The target was a rhodanese-like domain-containing protein: MAQSISVQDFNKLPLDADSIVLDTRNTLDYTKNHLSHSLSIPAAILPRQLKNLDPKKLYYILSYTGRRSEALADQLTASGFRAVYIIGGMEALQSSVA

The starting antibody Fv, numbered sequentially along its heavy (H:) and light (L:) chains, was: VH: QVQLQESGPGLVKPSETLSLTCTVSGFSIDRYDLHWVRQAPGKGLEWLGVIYIEGDINYNTPFTSRLTISVDTSKNQFSLKLSSVTAADTAVYYCARWSHADDDHWGQGTLVTVSS VL: EIVLTQSPDFQSVTPKEKVTITCRASQSVRNWLHWYQQKPDQSPKLLIKHASELASGIPSRFSGSGSGTDFTLTINSLEAEDAATYYCQQDYLPPFTFGQGTKLEIK

Predicted complex (target, then binder):
């Protein structure tokens, strides 16, 4: 089962080349505003893209509200990837920056 | 205040298409996951499908070939179409918004009877 | 598909008694297990969310427990208005599913 991270703890991380955020929101919202160090892989596509992911990276799973992030991160973990879901999603991240 | 209201014909003939609309107020439908649930008379609740904030849809397995969920953002409505209906599709149909981070919001339900 | 199996299907209970209803998932749903109450001719009403969190406006005699695959709804000191059908529901992994329901009647 995938582990979680709070937005407070996530905001403290020095993200490096061994990790990346998977932004699972729709592509239009990603284009409007997204985290640096992130990739756009909408939730509907992510299961088909697992074979294209580097299994050595740590993936932070981001959704709108965190609702889908937990199940998606568990799917990645079940497939042999290292995944952590961000509690509260983009909504919580945007609230914490203010 | 958040409200959802189902509407559509109460009687549908076998083999035809059941068509329902959920009209919502108090929120924008493209910012929440939206669900259809039904309940046959005297039976339990049956989840039919969801349209996510992301815009993609999941259907319950038995309905994947017959069920279409769609949204009209300009009218703040989302709809259900169920093709090739039989008497087994007679039920009360509910639309709902749930995240379980907040309280749930359900419509009052509408009975659809499939009969000749 | 995650199957939710409730027990019992039906229970006739005396007022003031403690009632326990169980829900077993065929695989883990973590804490994405919710409990609903439904009275005749009414929409379902959320009682418990995320296994154990009381929904807004729900009396404290209702409580929930469990995680993973085994969940319990408890009604402490049953009241007459608690006569209803109770459903567990998971929204962890689609297709989302409801338990078959537990009908509670007052003796």

Every structure and every verdict on binding here was computed, not measured.

## Mutant 1: H:Ile53 and H:Glu54

With alanine in place of H:Ile53 and aspartate in place of H:Glu54, this mutant scored below the starting design, which remained the baseline. Both original CDR-H2 residues had rested against target Tyr64, and the glutamate had also formed a salt bridge with target Arg68. The mutant could not be placed reliably on the target. Shorter side chains may have fallen short of this patch, but neither edit was isolated.

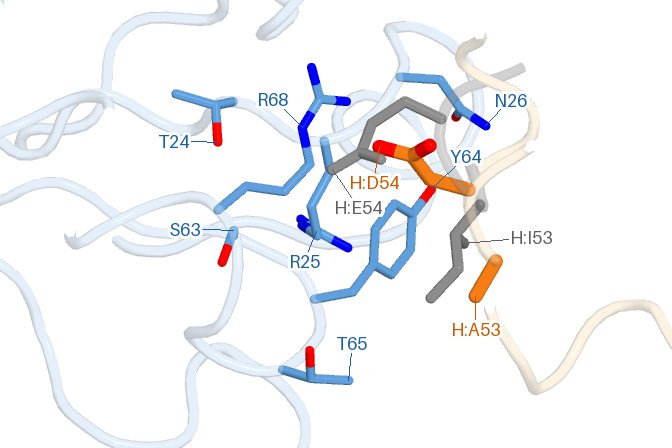
Alanine in place of H:Ile53 and aspartate in place of H:Glu54 near target Tyr64 and Arg68, with old side chains gray, new ones orange and target residues blue. The close-ups each come from a single predicted structure, whose polar contacts are dashed; a bond that most other predictions lack is treated as absent in the text.

## Mutant 2: L:Tyr92

Threonine in place of L:Tyr92, in CDR-L3, was expected to reduce affinity. The tyrosine had lain against Ala71 and hydrogen-bonded to Asp74 on a target helix. No dependable complex emerged for the mutant. Threonine also carries a hydroxyl, but probably lacked the reach that the aromatic ring provided.

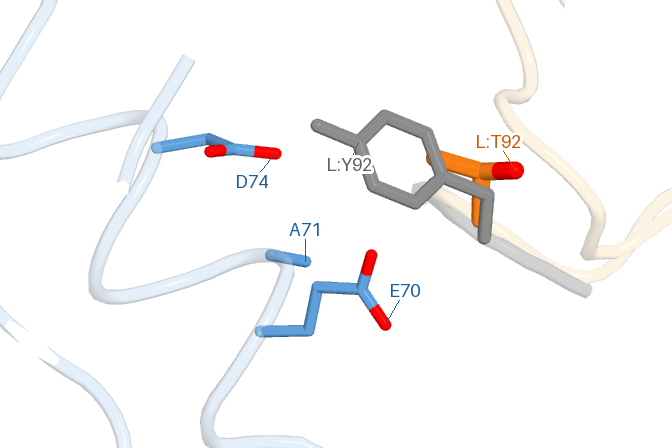
Threonine in place of L:Tyr92, overlaid on the baseline pose beside target Ala71 and Asp74.

## Mutant 3: H:Ala101

Lysine in place of H:Ala101 scored far above the baseline and was carried forward. This CDR-H3 alanine had made no lasting contact, whereas the long, positive lysine reached target Glu91 to form a salt bridge. Neighboring H:His100 also settled against target Arg67, while H:Arg31 lost its salt bridge to target Asp29. The gain could have come from the new charge pair, the neighboring adjustment, or both.

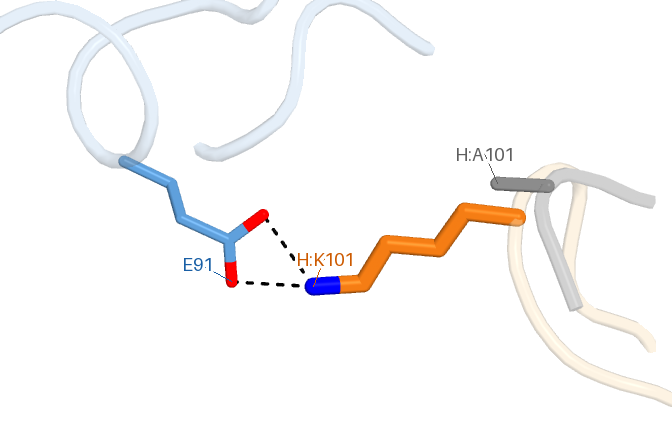
Lysine in place of H:Ala101, with target Glu91.

## Mutant 4: H:Glu54 and L:Asp91

Isoleucine in place of H:Glu54, together with glycine in place of L:Asp91, was expected to reduce affinity greatly. The glutamate had paired with target Arg68, and the CDR-L3 aspartate with target Arg67. The mutant's binding orientation was uncertain. Stripping negative charge from around these adjacent arginines was a likely cause, though the cost could not be divided between the edits.

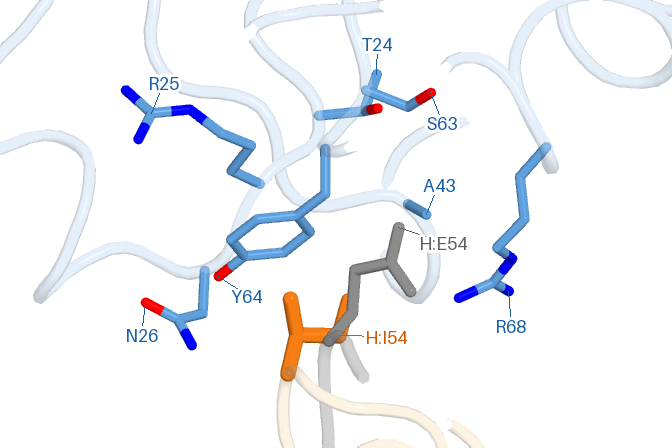
Isoleucine in place of H:Glu54, overlaid on the baseline pose near target Tyr64 and Arg68.

## Mutant 5: H:Asn58 and H:His100

Aspartates in place of H:Asn58 and H:His100 gave a mutant that scored above the baseline, and both were kept. Position H:58, in CDR-H2, had no consistent partner before or after. The histidine had touched target Thr65 and Arg67, and its replacement kept only the contact with Arg67. Extra negative charge near that arginine plausibly helped, but either edit might have contributed.

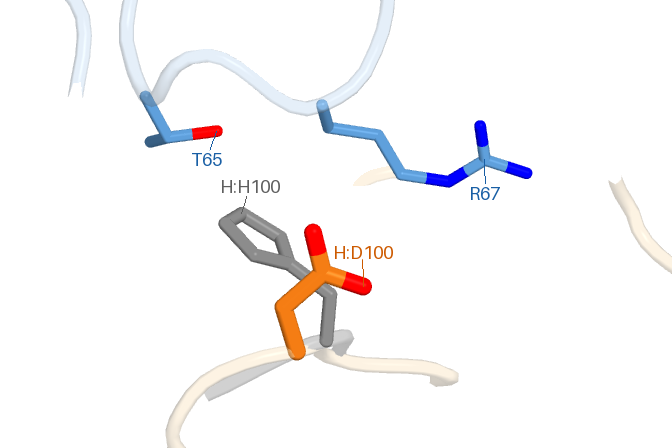
Aspartate in place of H:His100, with target Thr65 and Arg67.

## Mutant 6: L:Trp32

Arginine in place of L:Trp32, in CDR-L1, was expected to enhance affinity, making this mutant the new baseline. The tryptophan had lain against target Arg67 and Glu70, hydrogen-bonding to the latter. The arginine still touched Arg67, but brought like charges close together. Elsewhere, H:Glu54 gained contact with target Arg25, and L:Asp91 lost its packing against Arg67 while keeping the salt bridge. These contacts did not readily explain the gain.

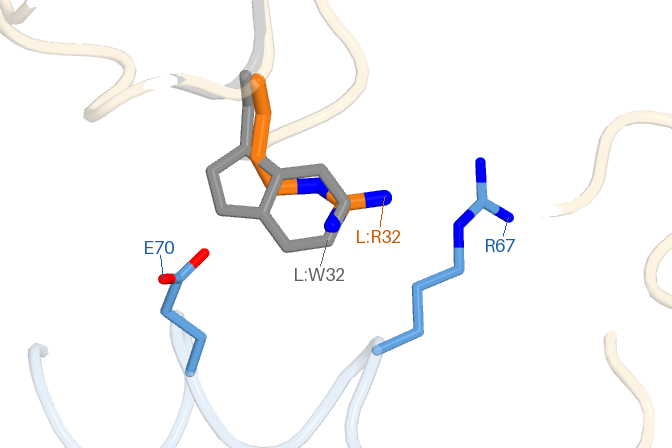
Arginine in place of L:Trp32, with target Arg67 and Glu70.

## Mutant 7: H:Asp56 and L:Asp91

Combining glutamate in place of H:Asp56 with leucine in place of L:Asp91 scored far below the baseline. In CDR-H2, the glutamate preserved the salt bridge to target Arg68 and the contact with target Ala44, even adding a hydrogen bond to the Ala44 backbone. The leucine, however, gave up the salt bridge to target Arg67 and found no stable substitute. That loss seemed the likelier cause, although H:Glu54 also slipped away from target Arg25.

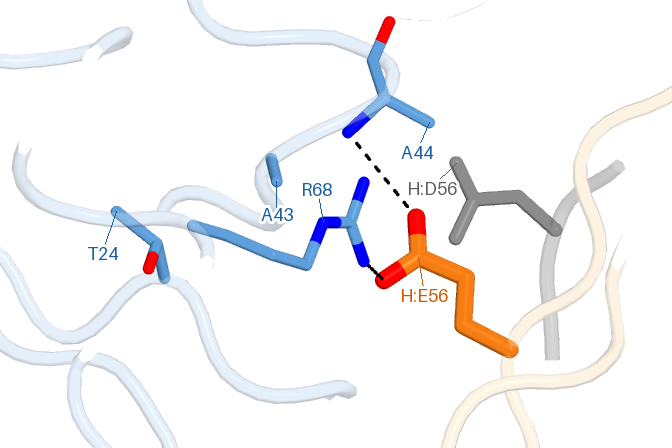
Glutamate in place of H:Asp56, with target Ala44 and Arg68.

## Mutant 8: H:Tyr52 and H:Glu54

Phenylalanine in place of H:Tyr52 and aspartate in place of H:Glu54 were together expected to reduce affinity sharply. The CDR-H2 ring still leaned on target Arg68. The shorter acid kept its Arg68 salt bridge and its contact with target Tyr64, but traded packing against target Arg25 and Arg68 for Asn26. H:Asp100 also stopped packing against target Arg67. Conserving charge and aromaticity was not enough, perhaps because the glutamate's length or the tyrosine's hydroxyl mattered.

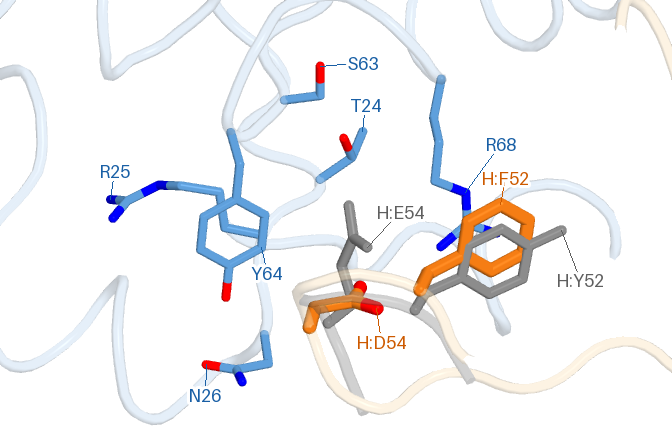
Phenylalanine in place of H:Tyr52 and aspartate in place of H:Glu54, near target Asn26, Tyr64 and Arg68.

## Mutant 9: H:Asp33

Glutamate in place of H:Asp33 scored about level with the baseline and was not adopted. Either acid at this CDR-H1 position formed a salt bridge with target Arg67. The glutamate added packing against that arginine, and L:Asp91 gained packing and a backbone hydrogen bond there too. More contacts thus brought no clear predicted benefit.

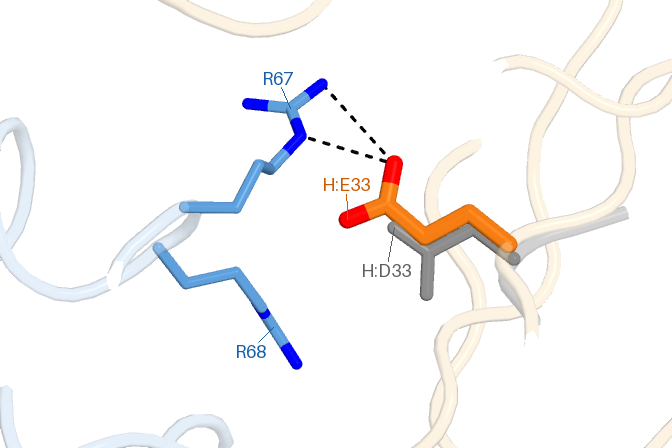
Glutamate in place of H:Asp33, with target Arg67 and Arg68.

## Mutant 10: H:Lys101 and L:Leu93

Histidine in place of H:Lys101 and glutamine in place of L:Leu93 left expected affinity essentially unchanged, so the baseline stood. The salt bridge to target Glu91 dwindled to a glancing contact, and the CDR-L3 leucine's faint touch on target Gln75 disappeared. L:Asp91 gained a backbone hydrogen bond to target Arg67. Unless these changes offset each other, the Glu91 pairing contributed little here.

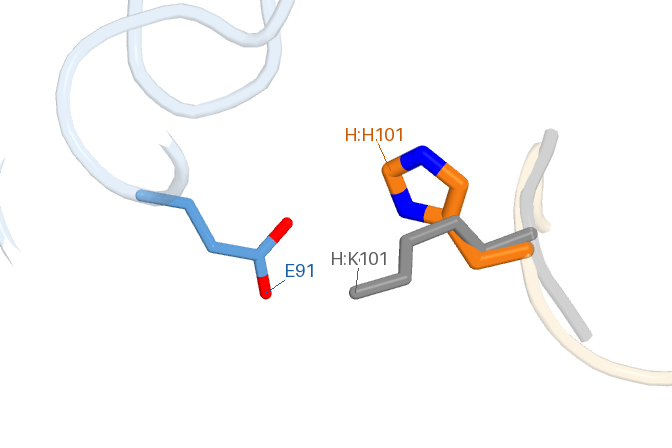
Histidine in place of H:Lys101, with target Glu91.

## Mutant 11: L:Tyr92

With tryptophan in place of L:Tyr92, the design scored far below the baseline. The larger ring spread over target Glu70, Ala71 and Asp74, but lost the hydrogen bond to Asp74. L:Arg30 also lost its hydrogen bond to the backbone of target Ala2. Together with the threonine mutant, this suggested that the site favored a hydroxyl held at tyrosine's length over sheer bulk.

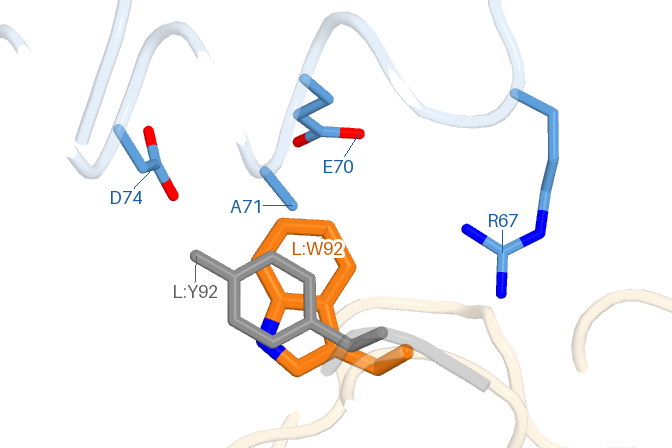
Tryptophan in place of L:Tyr92, with target Glu70, Ala71 and Asp74.

## Mutant 12: H:Asp56

Asparagine in place of H:Asp56 was expected to reduce affinity severely. The neutral amide still touched target Ala44 but could not form the salt bridge with target Arg68. H:Glu54 also lost target Arg25, and H:Lys101 its pairing with target Glu91. Because asparagine is nearly the same size as aspartate, this single edit pointed strongly to a need for negative charge.

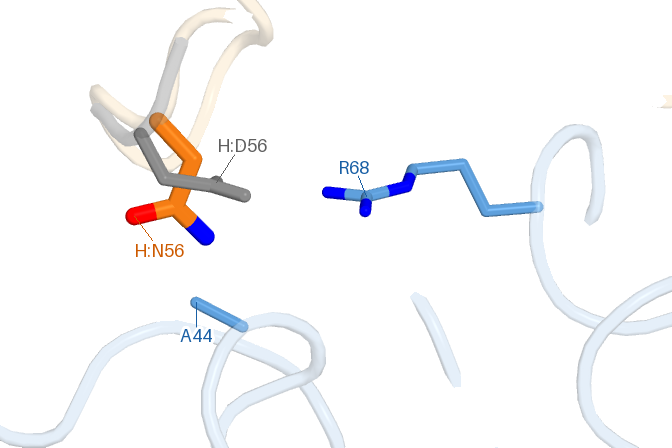
Asparagine in place of H:Asp56, with target Ala44 and Arg68.

## Mutant 13: H:Lys101

Restoring alanine in place of H:Lys101 scored much the same as the baseline, which kept its lysine. The salt bridge to target Glu91 vanished with nothing in its place. An edit that had helped greatly in mutant 3 was therefore dispensable in this background, possibly because the edits adopted since then supported the interface in other ways.

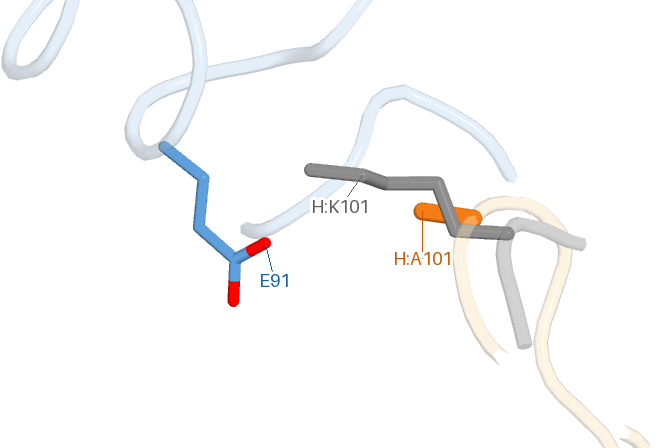
Alanine in place of H:Lys101, with target Glu91.

## Mutant 14: H:Tyr52 and H:Ile53

Alanine in place of H:Tyr52, paired with valine in place of H:Ile53, scored far below the baseline. The original residues had pressed against target Arg68 and Tyr64, respectively, and the mutant yielded no trustworthy bound structure. Trimming both side chains probably removed surface that helped seat CDR-H2.

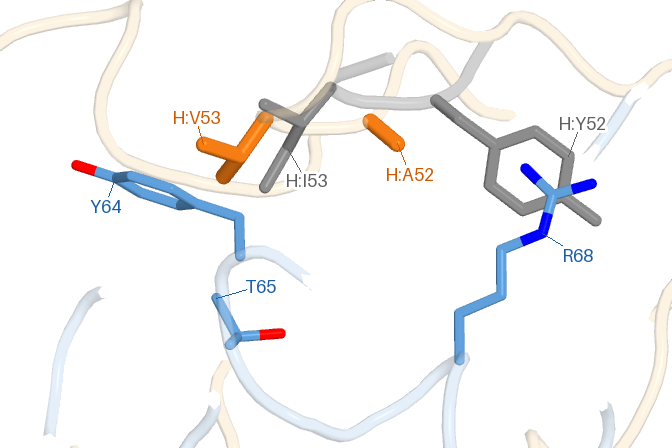
Alanine in place of H:Tyr52 and valine in place of H:Ile53, near target Tyr64 and Arg68.

## Mutant 15: H:Tyr52 and L:Arg30

Methionines in place of H:Tyr52 and L:Arg30 were expected to reduce affinity by a wide margin. The tyrosine had flanked target Arg68. The CDR-L1 arginine had formed salt bridges with target Glu70 and Asp74, touched Met1 and hydrogen-bonded to the Ala2 backbone. The mutant's position on the target was unresolved. Methionine offers neither a ring nor a charge, so either edit could have been responsible.

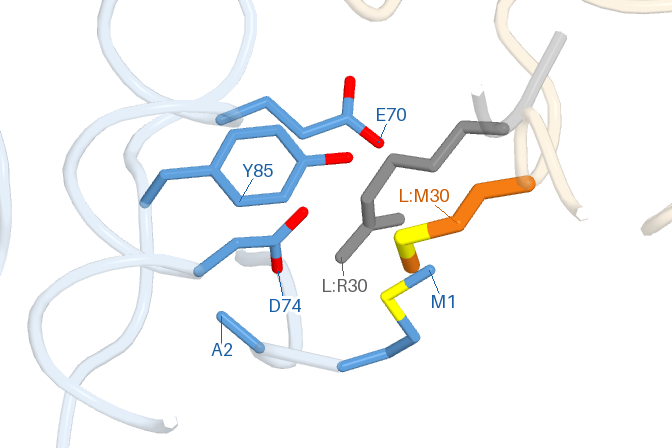
Methionine in place of L:Arg30, with target Met1, Ala2, Glu70 and Asp74.

## What the predictions favored

Mutant 6 was the best design overall, scoring far above the start with a confidently predicted interface. It carried H:Asp58, H:Asp100, H:Lys101 and L:Arg32: VH: QVQLQESGPGLVKPSETLSLTCTVSGFSIDRYDLHWVRQAPGKGLEWLGVIYIEGDIDYNTPFTSRLTISVDTSKNQFSLKLSSVTAADTAVYYCARWSDKDDDHWGQGTLVTVSS VL: EIVLTQSPDFQSVTPKEKVTITCRASQSVRNRLHWYQQKPDQSPKLLIKHASELASGIPSRFSGSGSGTDFTLTINSLEAEDAATYYCQQDYLPPFTFGQGTKLEIK

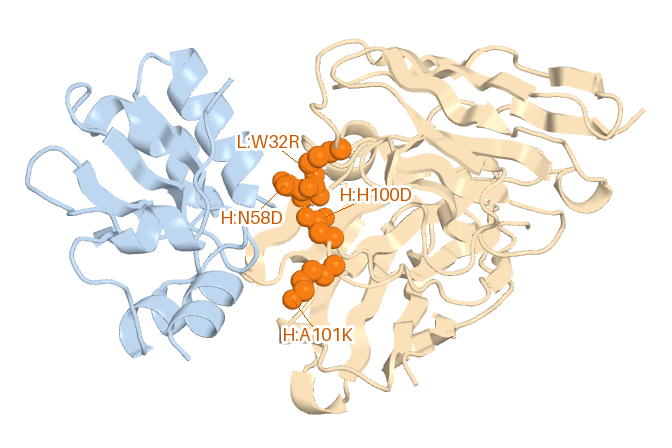
The final complex, with the target pale blue, the binder pale orange and side chains that differ from the start as orange spheres.

The predictions favored surrounding target Arg67 and Arg68 with acids. In the final model, H:Asp33, H:Asp100 and L:Asp91 formed salt bridges with Arg67, and H:Glu54 and H:Asp56 with Arg68. Beside them, the ring of H:Tyr52 and the branched H:Ile53 supplied packing against target Arg68 and Tyr64. The target's acidic Glu70 and Asp74 suited a positive L:Arg30, with L:Tyr92 holding its hydroxyl out to Asp74.

There was room to vary H:33, which accepted either acid, and H:101, once the other edits were present. Arginine was preferred to tryptophan at L:32, for no evident reason. The predictions argued most directly against neutralizing H:Asp56 or replacing L:Tyr92. From paired edits only, they also discouraged shortening or neutralizing H:Glu54, removing the charge of L:Asp91 or L:Arg30, and paring down H:Tyr52 or H:Ile53.